# Side chains at the interface of a nanobody and a WXG100 protein

An aspartate sits on the helical face of a WXG100 family type VII secretion target from Erysipelotrichaceae, where the starting nanobody meets it with a salt bridge, a hydrogen bond and an aromatic ring. All structures and binding effects described here are computed predictions, not measurements.

Target sequence, possibly one domain of the protein: MEGVFITSDMLDTTSGQVTALKTQMETLFEQIKQCIRSMSAFWDSPASKAALNQFETLAPVFPKYIQLVENYCTYLSQTATAYRENETALGAGA

Starting nanobody: DVQLQASGGGSVQAGGSLRLSCVASQNISNMNWLGWYRQVPGSQRERVALILGDRLEYAGSVEGRFTISRDNAKNSIYLQMNNLKPEDSAVYYCRAIGTSPYWGQGTQVTVSS

The predicted pose of the binder on its target:
Amino acid sequence: MEGVFITSDMLDTTSGQVTALKTQMETLFEQIKQCIRSMSAFWDSPASKAALNQFETLAPVFPKYIQLVENYCTYLSQTATAYRENETALGAGA
Amino acid sequence: DVQLQASGGGSVQAGGSLRLSCVASQNISNMNWLGWYRQVPGSQRERVALILGDRLEYAGSVEGRFTISRDNAKNSIYLQMNNLKPEDSAVYYCRAIGTSPYWGQGTQVTVSS
């Protein structure tokens, strides 16, 4: 009983704290993109074009990582709900 | 440090409606985990509604009857409770989780049959 309650509360807390960190990750990814893309203002060569092209293959990975984190936070909160609902049903039935 | 103050509780007949409000002491627009819980004496708190980013989640016992929402301009979280039942009687608490979790003080909801 106590272990199930503590677990569901810790899952919610973790979901919330990781959600806050995900928001920071979104900001940092935007800053990284801006910083790297601004290089074209001062570095114009075949090497710079190759480097920028390599980055443009990387940049679409950022939203995929964000989505994975969002899915995990949802999984945590839904698991916490399931723990609470299962405990409530068992307690009521006991 | 975020202070949360819940209000809007009261007594209502079964089938009635109430709207709970929770006002935060500072800007919550960057917070993406916001919830409402309830507690019957002798039991543990139960989460009944959650805003998780763009998603809304509800406990099965309240789905279709309760609606959680937020108003960032007013630093507020709301719970619209419709078609209330006696088993919804509880102390209701709002919660916000950022770097740290925060709890509001409770507001009593009493539903008579």

Numbering runs sequentially along each chain and follows no antibody scheme. The aspartate is target D12, engaged by binder R47, Y37 and W33. Nearby, the binder's CDR3 lies over target G16 and Q17, while CDR2 reaches across to target C73, T74 and S77. Each round makes one or more replacements in the parent, the best design so far, and is judged against it.

## The loops around target S77, Q17 and T23

Round 1 makes L50H in CDR2, and the predicted effect on binding is a reduction. Binder L50 only grazes target S77, yet the variant cannot be placed reliably on the target, so its contacts are unknown. The leucine may support its neighbors in a way a polar ring cannot. The parent stays.

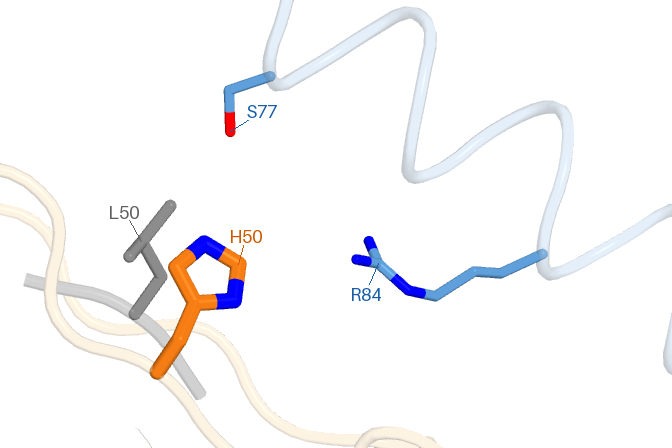
L50H beside target S77 and R84, with the old side chain gray, the new one orange and target residues blue. These views use one predicted model apiece and draw its polar contacts as dashes; the text counts only contacts that most of the models share.

Round 2 combines E57D in CDR2 with I97L and S100V in CDR3, which in silico should lower affinity. In the parent, E57 hydrogen-bonds to target S77, I97 rests against target G16 and Q17, and S100 brushes Q17. Aspartate has less reach than glutamate, and leucine branches differently from isoleucine, but without a dependable model of the complex neither can be blamed. All three are dropped.

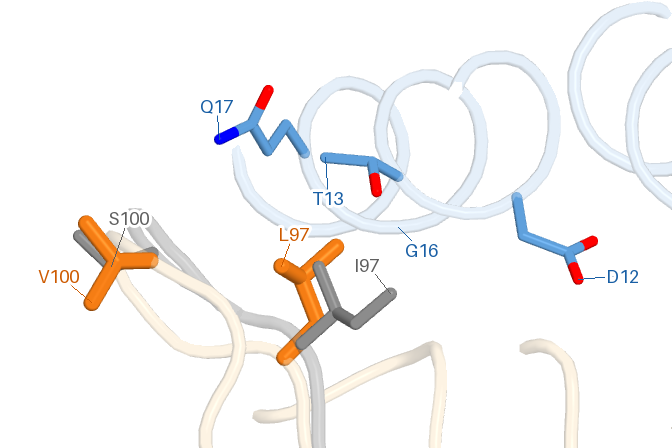
I97L and S100V, laid onto the parent's pose, with target D12, T13, G16 and Q17.

Round 3 tries G98Q in CDR3, and the prediction flags a possible affinity loss. G98 skims target G16, Q17 and A20, and the variant has no trustworthy placement. Glutamine may crowd this close approach or restrict a backbone shape that glycine allows. Glycine stays.

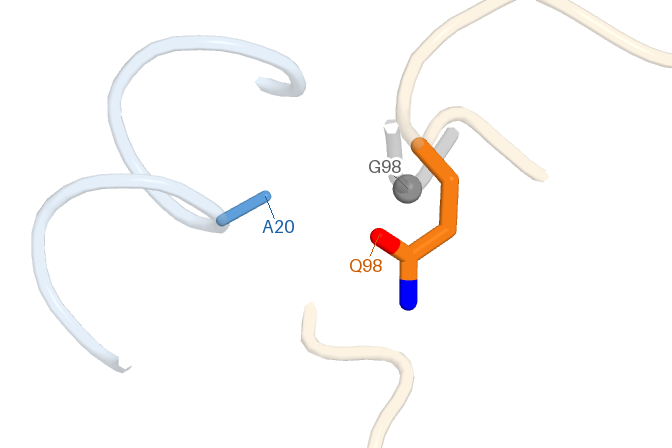
G98Q next to target A20.

Round 4 makes N32T in CDR1, and the predicted binding outcome is a loss. N32 hydrogen-bonds to target T23. Threonine can form such bonds too, but its shorter, branched side chain may not reach. The variant's position is too uncertain to check, and asparagine is retained.

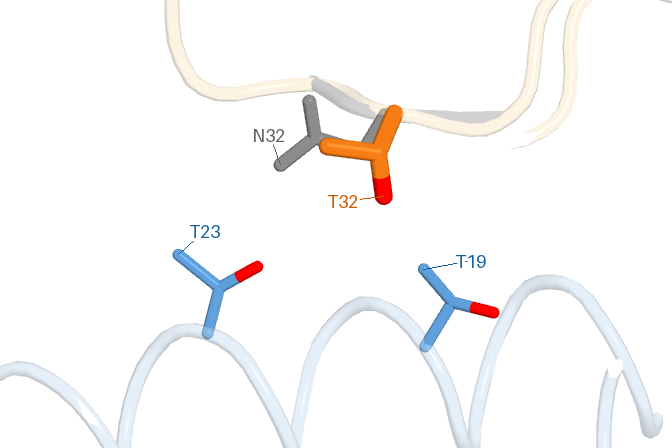
N32T with target T19 and T23.

## CDR2 and CDR3 along the target helices

Round 5 introduces G53N in CDR2, which is predicted to improve binding. The glycine has no steady contact, whereas N53 hydrogen-bonds to target K22 and lies against target E70. A neutral amide plausibly suits a spot between opposite charges, since it repels neither. Meanwhile, binder W33 gains a hydrogen bond to target S77 and binder E57 loses its own. This variant becomes the parent.

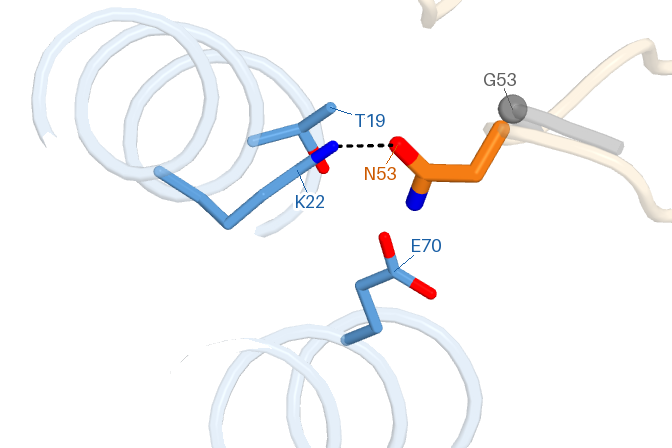
G53N among target T19, K22 and E70.

Round 6 pairs L52I in CDR2 with T99I in CDR3, and the predicted effect is a large reduction in binding. L52 nestles against target T19, C73 and T74, while T99 bonds to target Q17 through its backbone. Isoleucine keeps both that backbone and the hydrophobic character of position 52, so the old contacts do not explain why no reliable complex emerges. The pair is not kept.

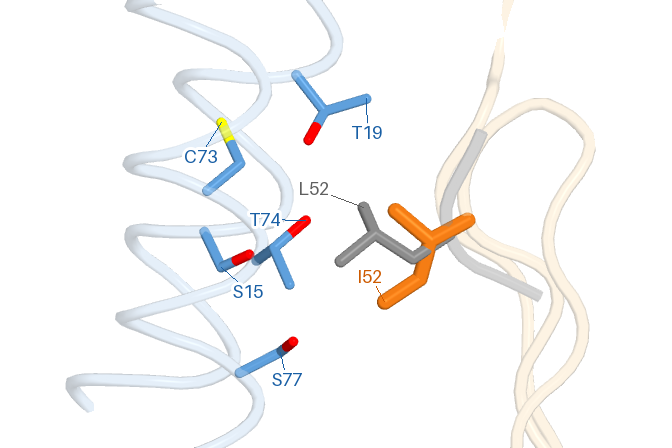
L52I with target S15, T19, C73, T74 and S77.

Round 7 combines L52S and G98R, which in silico should lower affinity sharply. Serine removes most of the nonpolar surface facing target T19, C73 and T74, and arginine adds bulk and charge near target G16, Q17 and A20. Either could be costly, and the uncertain placement cannot separate them. The parent stands.

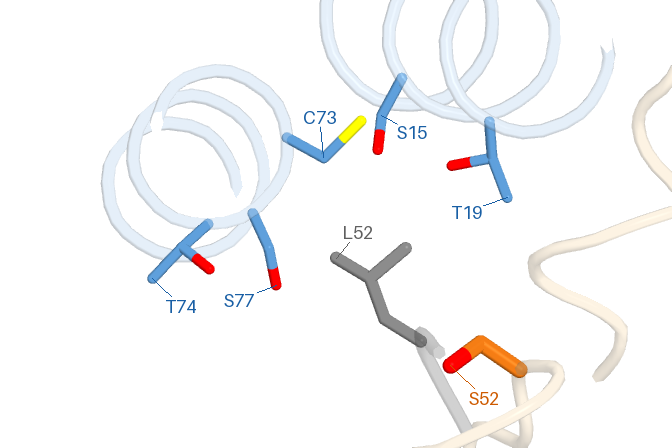
L52S with target S15, T19, C73, T74 and S77.

Round 8 tries S100N, and the prediction flags it as probably making no difference to affinity. Serine and asparagine alike only brush target Q17, which suggests that exchanging small polar groups matters little at this edge. The parent keeps serine.

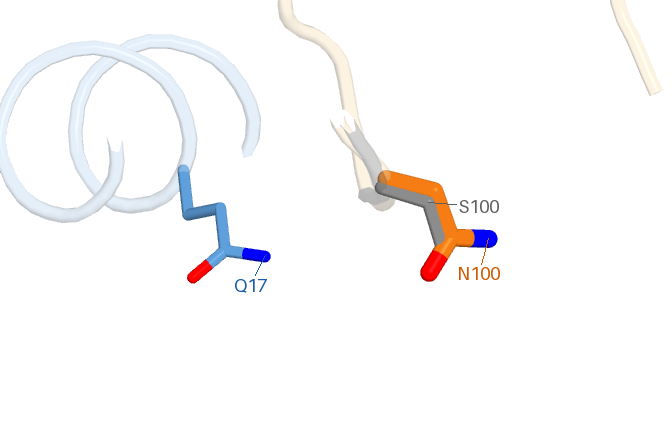
S100N beside target Q17.

Round 9 makes L52I, I97L and S100L, and the predicted binding outcome is a heavy loss. These replacements alter the side chains against target T19, C73 and T74 and over target G16, and put a hydrophobic group near Q17. The variant settles into no convincing position, leaving each replacement's share unknown. None is carried forward.

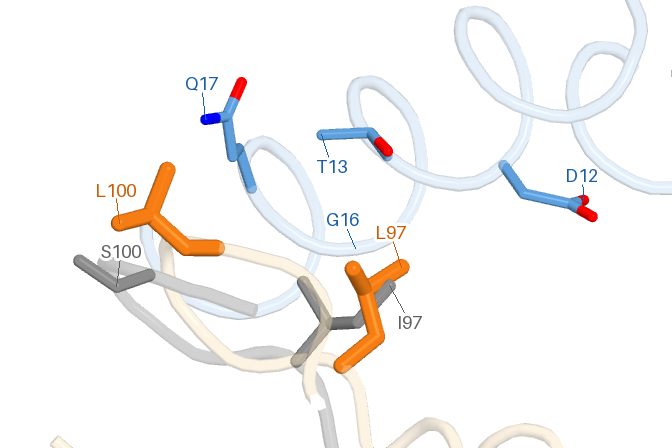
I97L and S100L with target D12, T13, G16 and Q17.

## The patch around target D9 and D12

Round 10 combines N30R in CDR1, L50F in CDR2 and R95K in CDR3, and is predicted to reduce binding greatly. N30 and L50 lightly contact target T23 and S77, respectively, while R95 forms a salt bridge with target D9 and a hydrogen bond to target T13. Lysine keeps the charge but lacks arginine's broad hydrogen-bonding head, and phenylalanine needs more room than leucine. With no reliable complex, both remain only suspects, and the parent is unchanged.

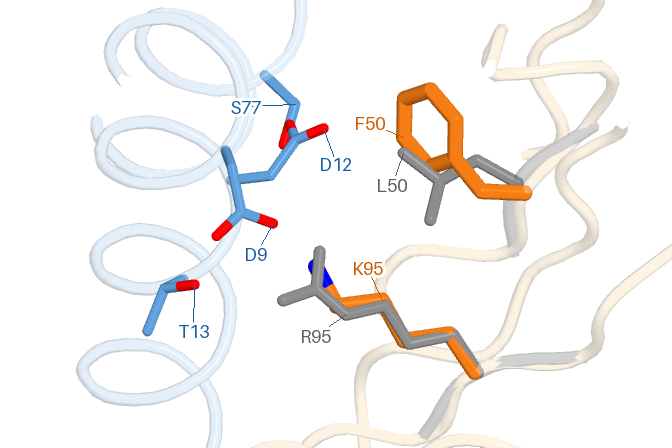
R95K and L50F, laid onto the parent's pose, with target D9, D12, T13 and S77.

Round 11 makes W33H in CDR1, and the predicted effect on binding is a large reduction. W33 covers target D12, S15 and G16 and hydrogen-bonds to target S15 and S77. Lacking a side chain, G16 leaves room for a broad ring to lie close to the helix. Histidine probably cannot span that surface, though the variant's placement is unresolved. Tryptophan stays.

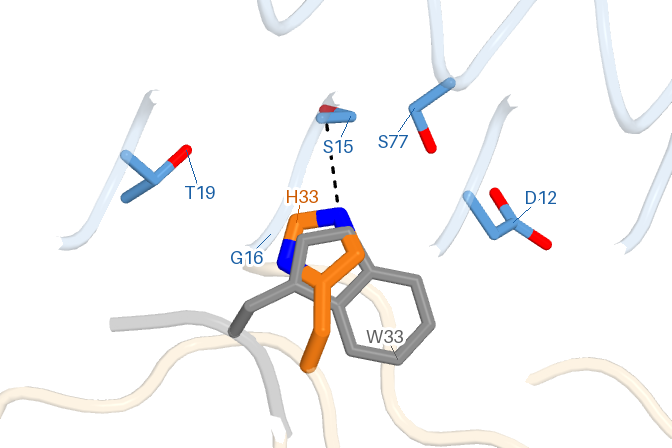
W33H with target D12, S15, G16, T19 and S77.

## The flanks near target Q78 and L21

Round 12 combines L52I, E57L and T99I, which in silico should raise affinity. I52 keeps a narrower contact, with target C73. Where E57 only skims target T74, S77 and Q78, L57 fits against S77 and Q78. I99 preserves the backbone bond to target Q17 and reaches target L21. Elsewhere, binder R47 presses against target D12, binder R55 leaves target T74, and binder D54 comes near the like-charged target E70.

Only E57L separates this variant from round 6, so it makes the difference in this combination. Plausibly, a glutamate that has lost its hydrogen bond pays for shedding water and gets little back, while leucine offers nonpolar contact. All three replacements enter the parent.

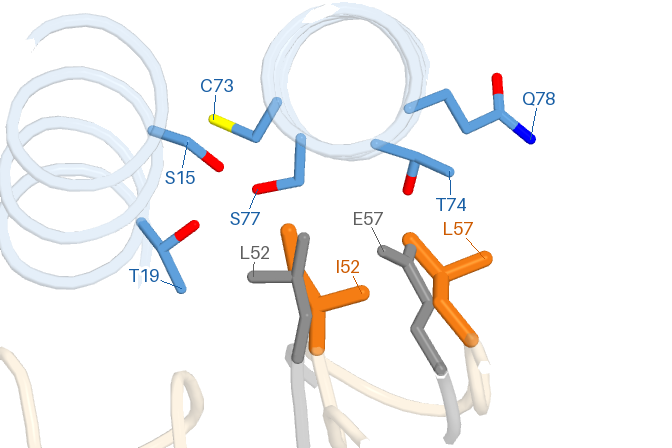
L52I and E57L with target S15, T19, C73, T74, S77 and Q78.

Round 13 makes I99L and S100N, and the prediction flags a possible affinity gain. L99 retains the backbone bond to target Q17 and lies against target A20 as well as L21, while N100 still only grazes Q17. Leucine branches farther from the backbone and may cover this nonpolar patch better. Round 8 also points toward position 99, although it tests S100N in a different parent. Both are carried forward.

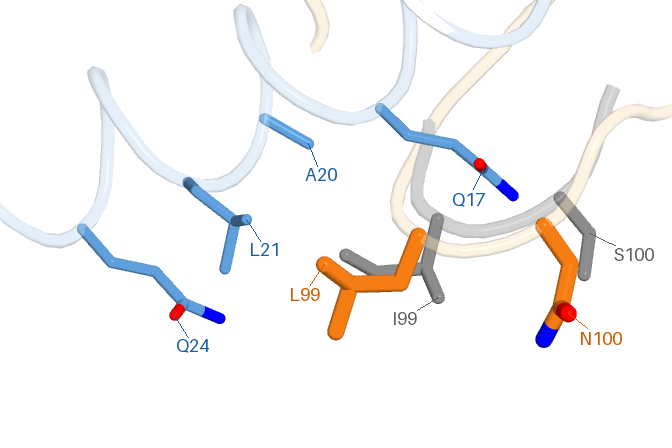
I99L and S100N with target Q17, A20, L21 and Q24.

Round 14 combines N30D, L57F and G98L, and the predicted binding outcome is a large loss. D30 moves against target T23, F57 contacts target T74 and Q78 instead of S77 and Q78, and L98 only skims the same residues as the glycine. Binder R95 regains a hydrogen bond to target T13, and D54 no longer sits close to target E70. However, binder Q44 loses target F5, and binder G60 loses its backbone bond to target E85. Added bulk may shift the whole nanobody, but no single cause is isolated. The parent stays.

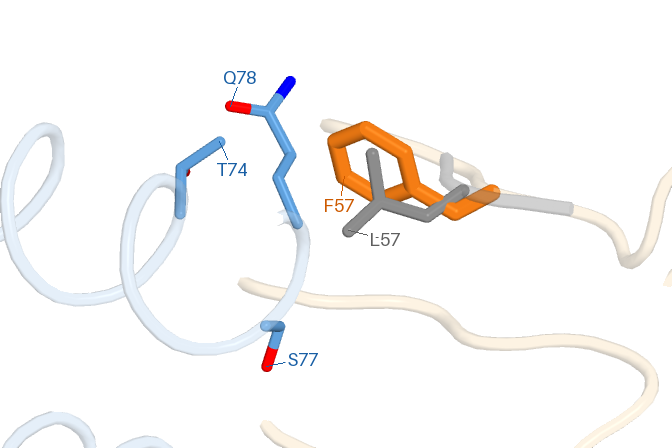
L57F with target T74, S77 and Q78.

## The outer edges of CDR1 and CDR3

Round 15 tries N30R alone, which is predicted to do essentially nothing to binding. A glancing contact with target T23 gives way to a hydrogen bond with target T27. An exposed bond may gain little over bonding to water. Asparagine stays.

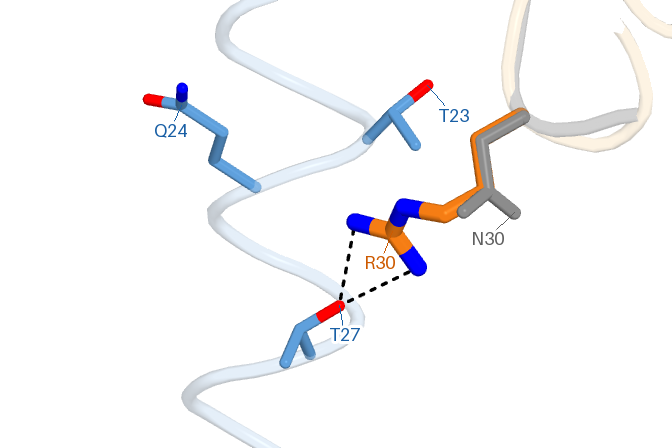
N30R with target T23, Q24 and T27.

Round 16 makes L57I, L99I and P101R, and the predicted effect is a large reduction in binding. Isoleucine reshapes the side chains facing target S77 and Q78 and target A20 and L21, while arginine replaces a rigid proline bordering target Q17. No dependable complex results. Since I99 is accommodated in round 12, the other two replacements are likelier causes, but neither is tested alone. The parent is retained.

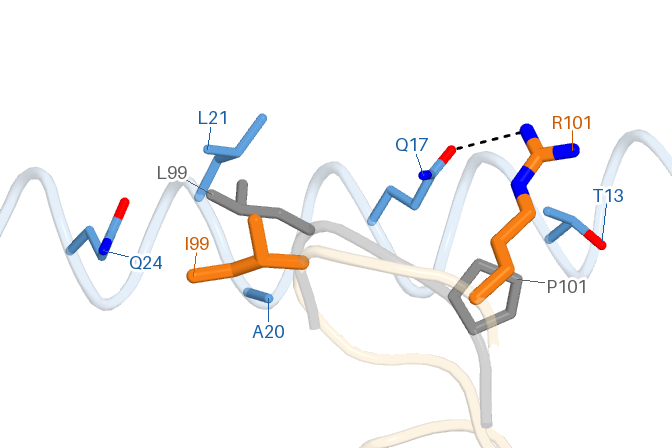
L99I and P101R with target T13, Q17, A20, L21 and Q24.

## What this target wants from a binder

The best design comes from round 13 and differs from the start by L52I, G53N, E57L, T99L and S100N. It is predicted to bind far better than the starting nanobody, with moderate confidence in the modelled interface.

Final nanobody: DVQLQASGGGSVQAGGSLRLSCVASQNISNMNWLGWYRQVPGSQRERVALIINDRLLYAGSVEGRFTISRDNAKNSIYLQMNNLKPEDSAVYYCRAIGLNPYWGQGTQVTVSS

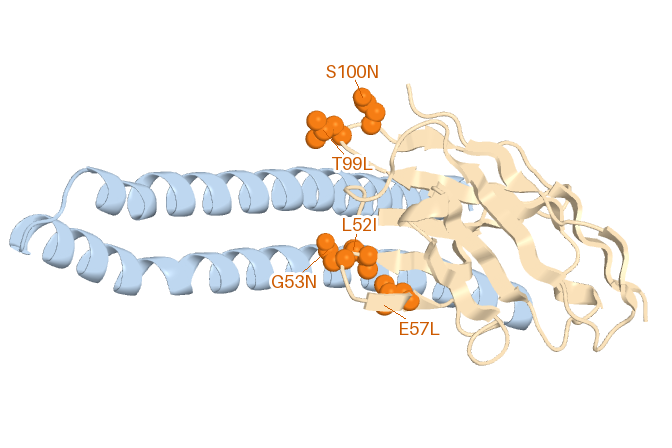
The final complex, with the target pale blue, the binder pale orange and side chains that differ from the start as orange spheres.

The predictions favor keeping tryptophan at binder position 33 over target D12, S15 and G16, with R47 and R95 answering target D12 and D9. Binder Y37, Q44 and G60 add framework contacts, though these and R47 are never varied. Asparagine is favored at binder position 32, facing target T23, and at 53, between target K22 and E70.

Around this core, the models favor aliphatic side chains: I52 at target C73, L57 at S77 and Q78, I97 over G16 and Q17, and L99 at A20 and L21. Context matters, since L52I succeeds only in the variant that also introduces E57L.

The predictions argue against histidine at binder positions 33 and 50, threonine at 32 and probably added bulk at 98. They show little reward for the polar replacements tried alone at peripheral positions 30 and 100, even when a new hydrogen bond forms.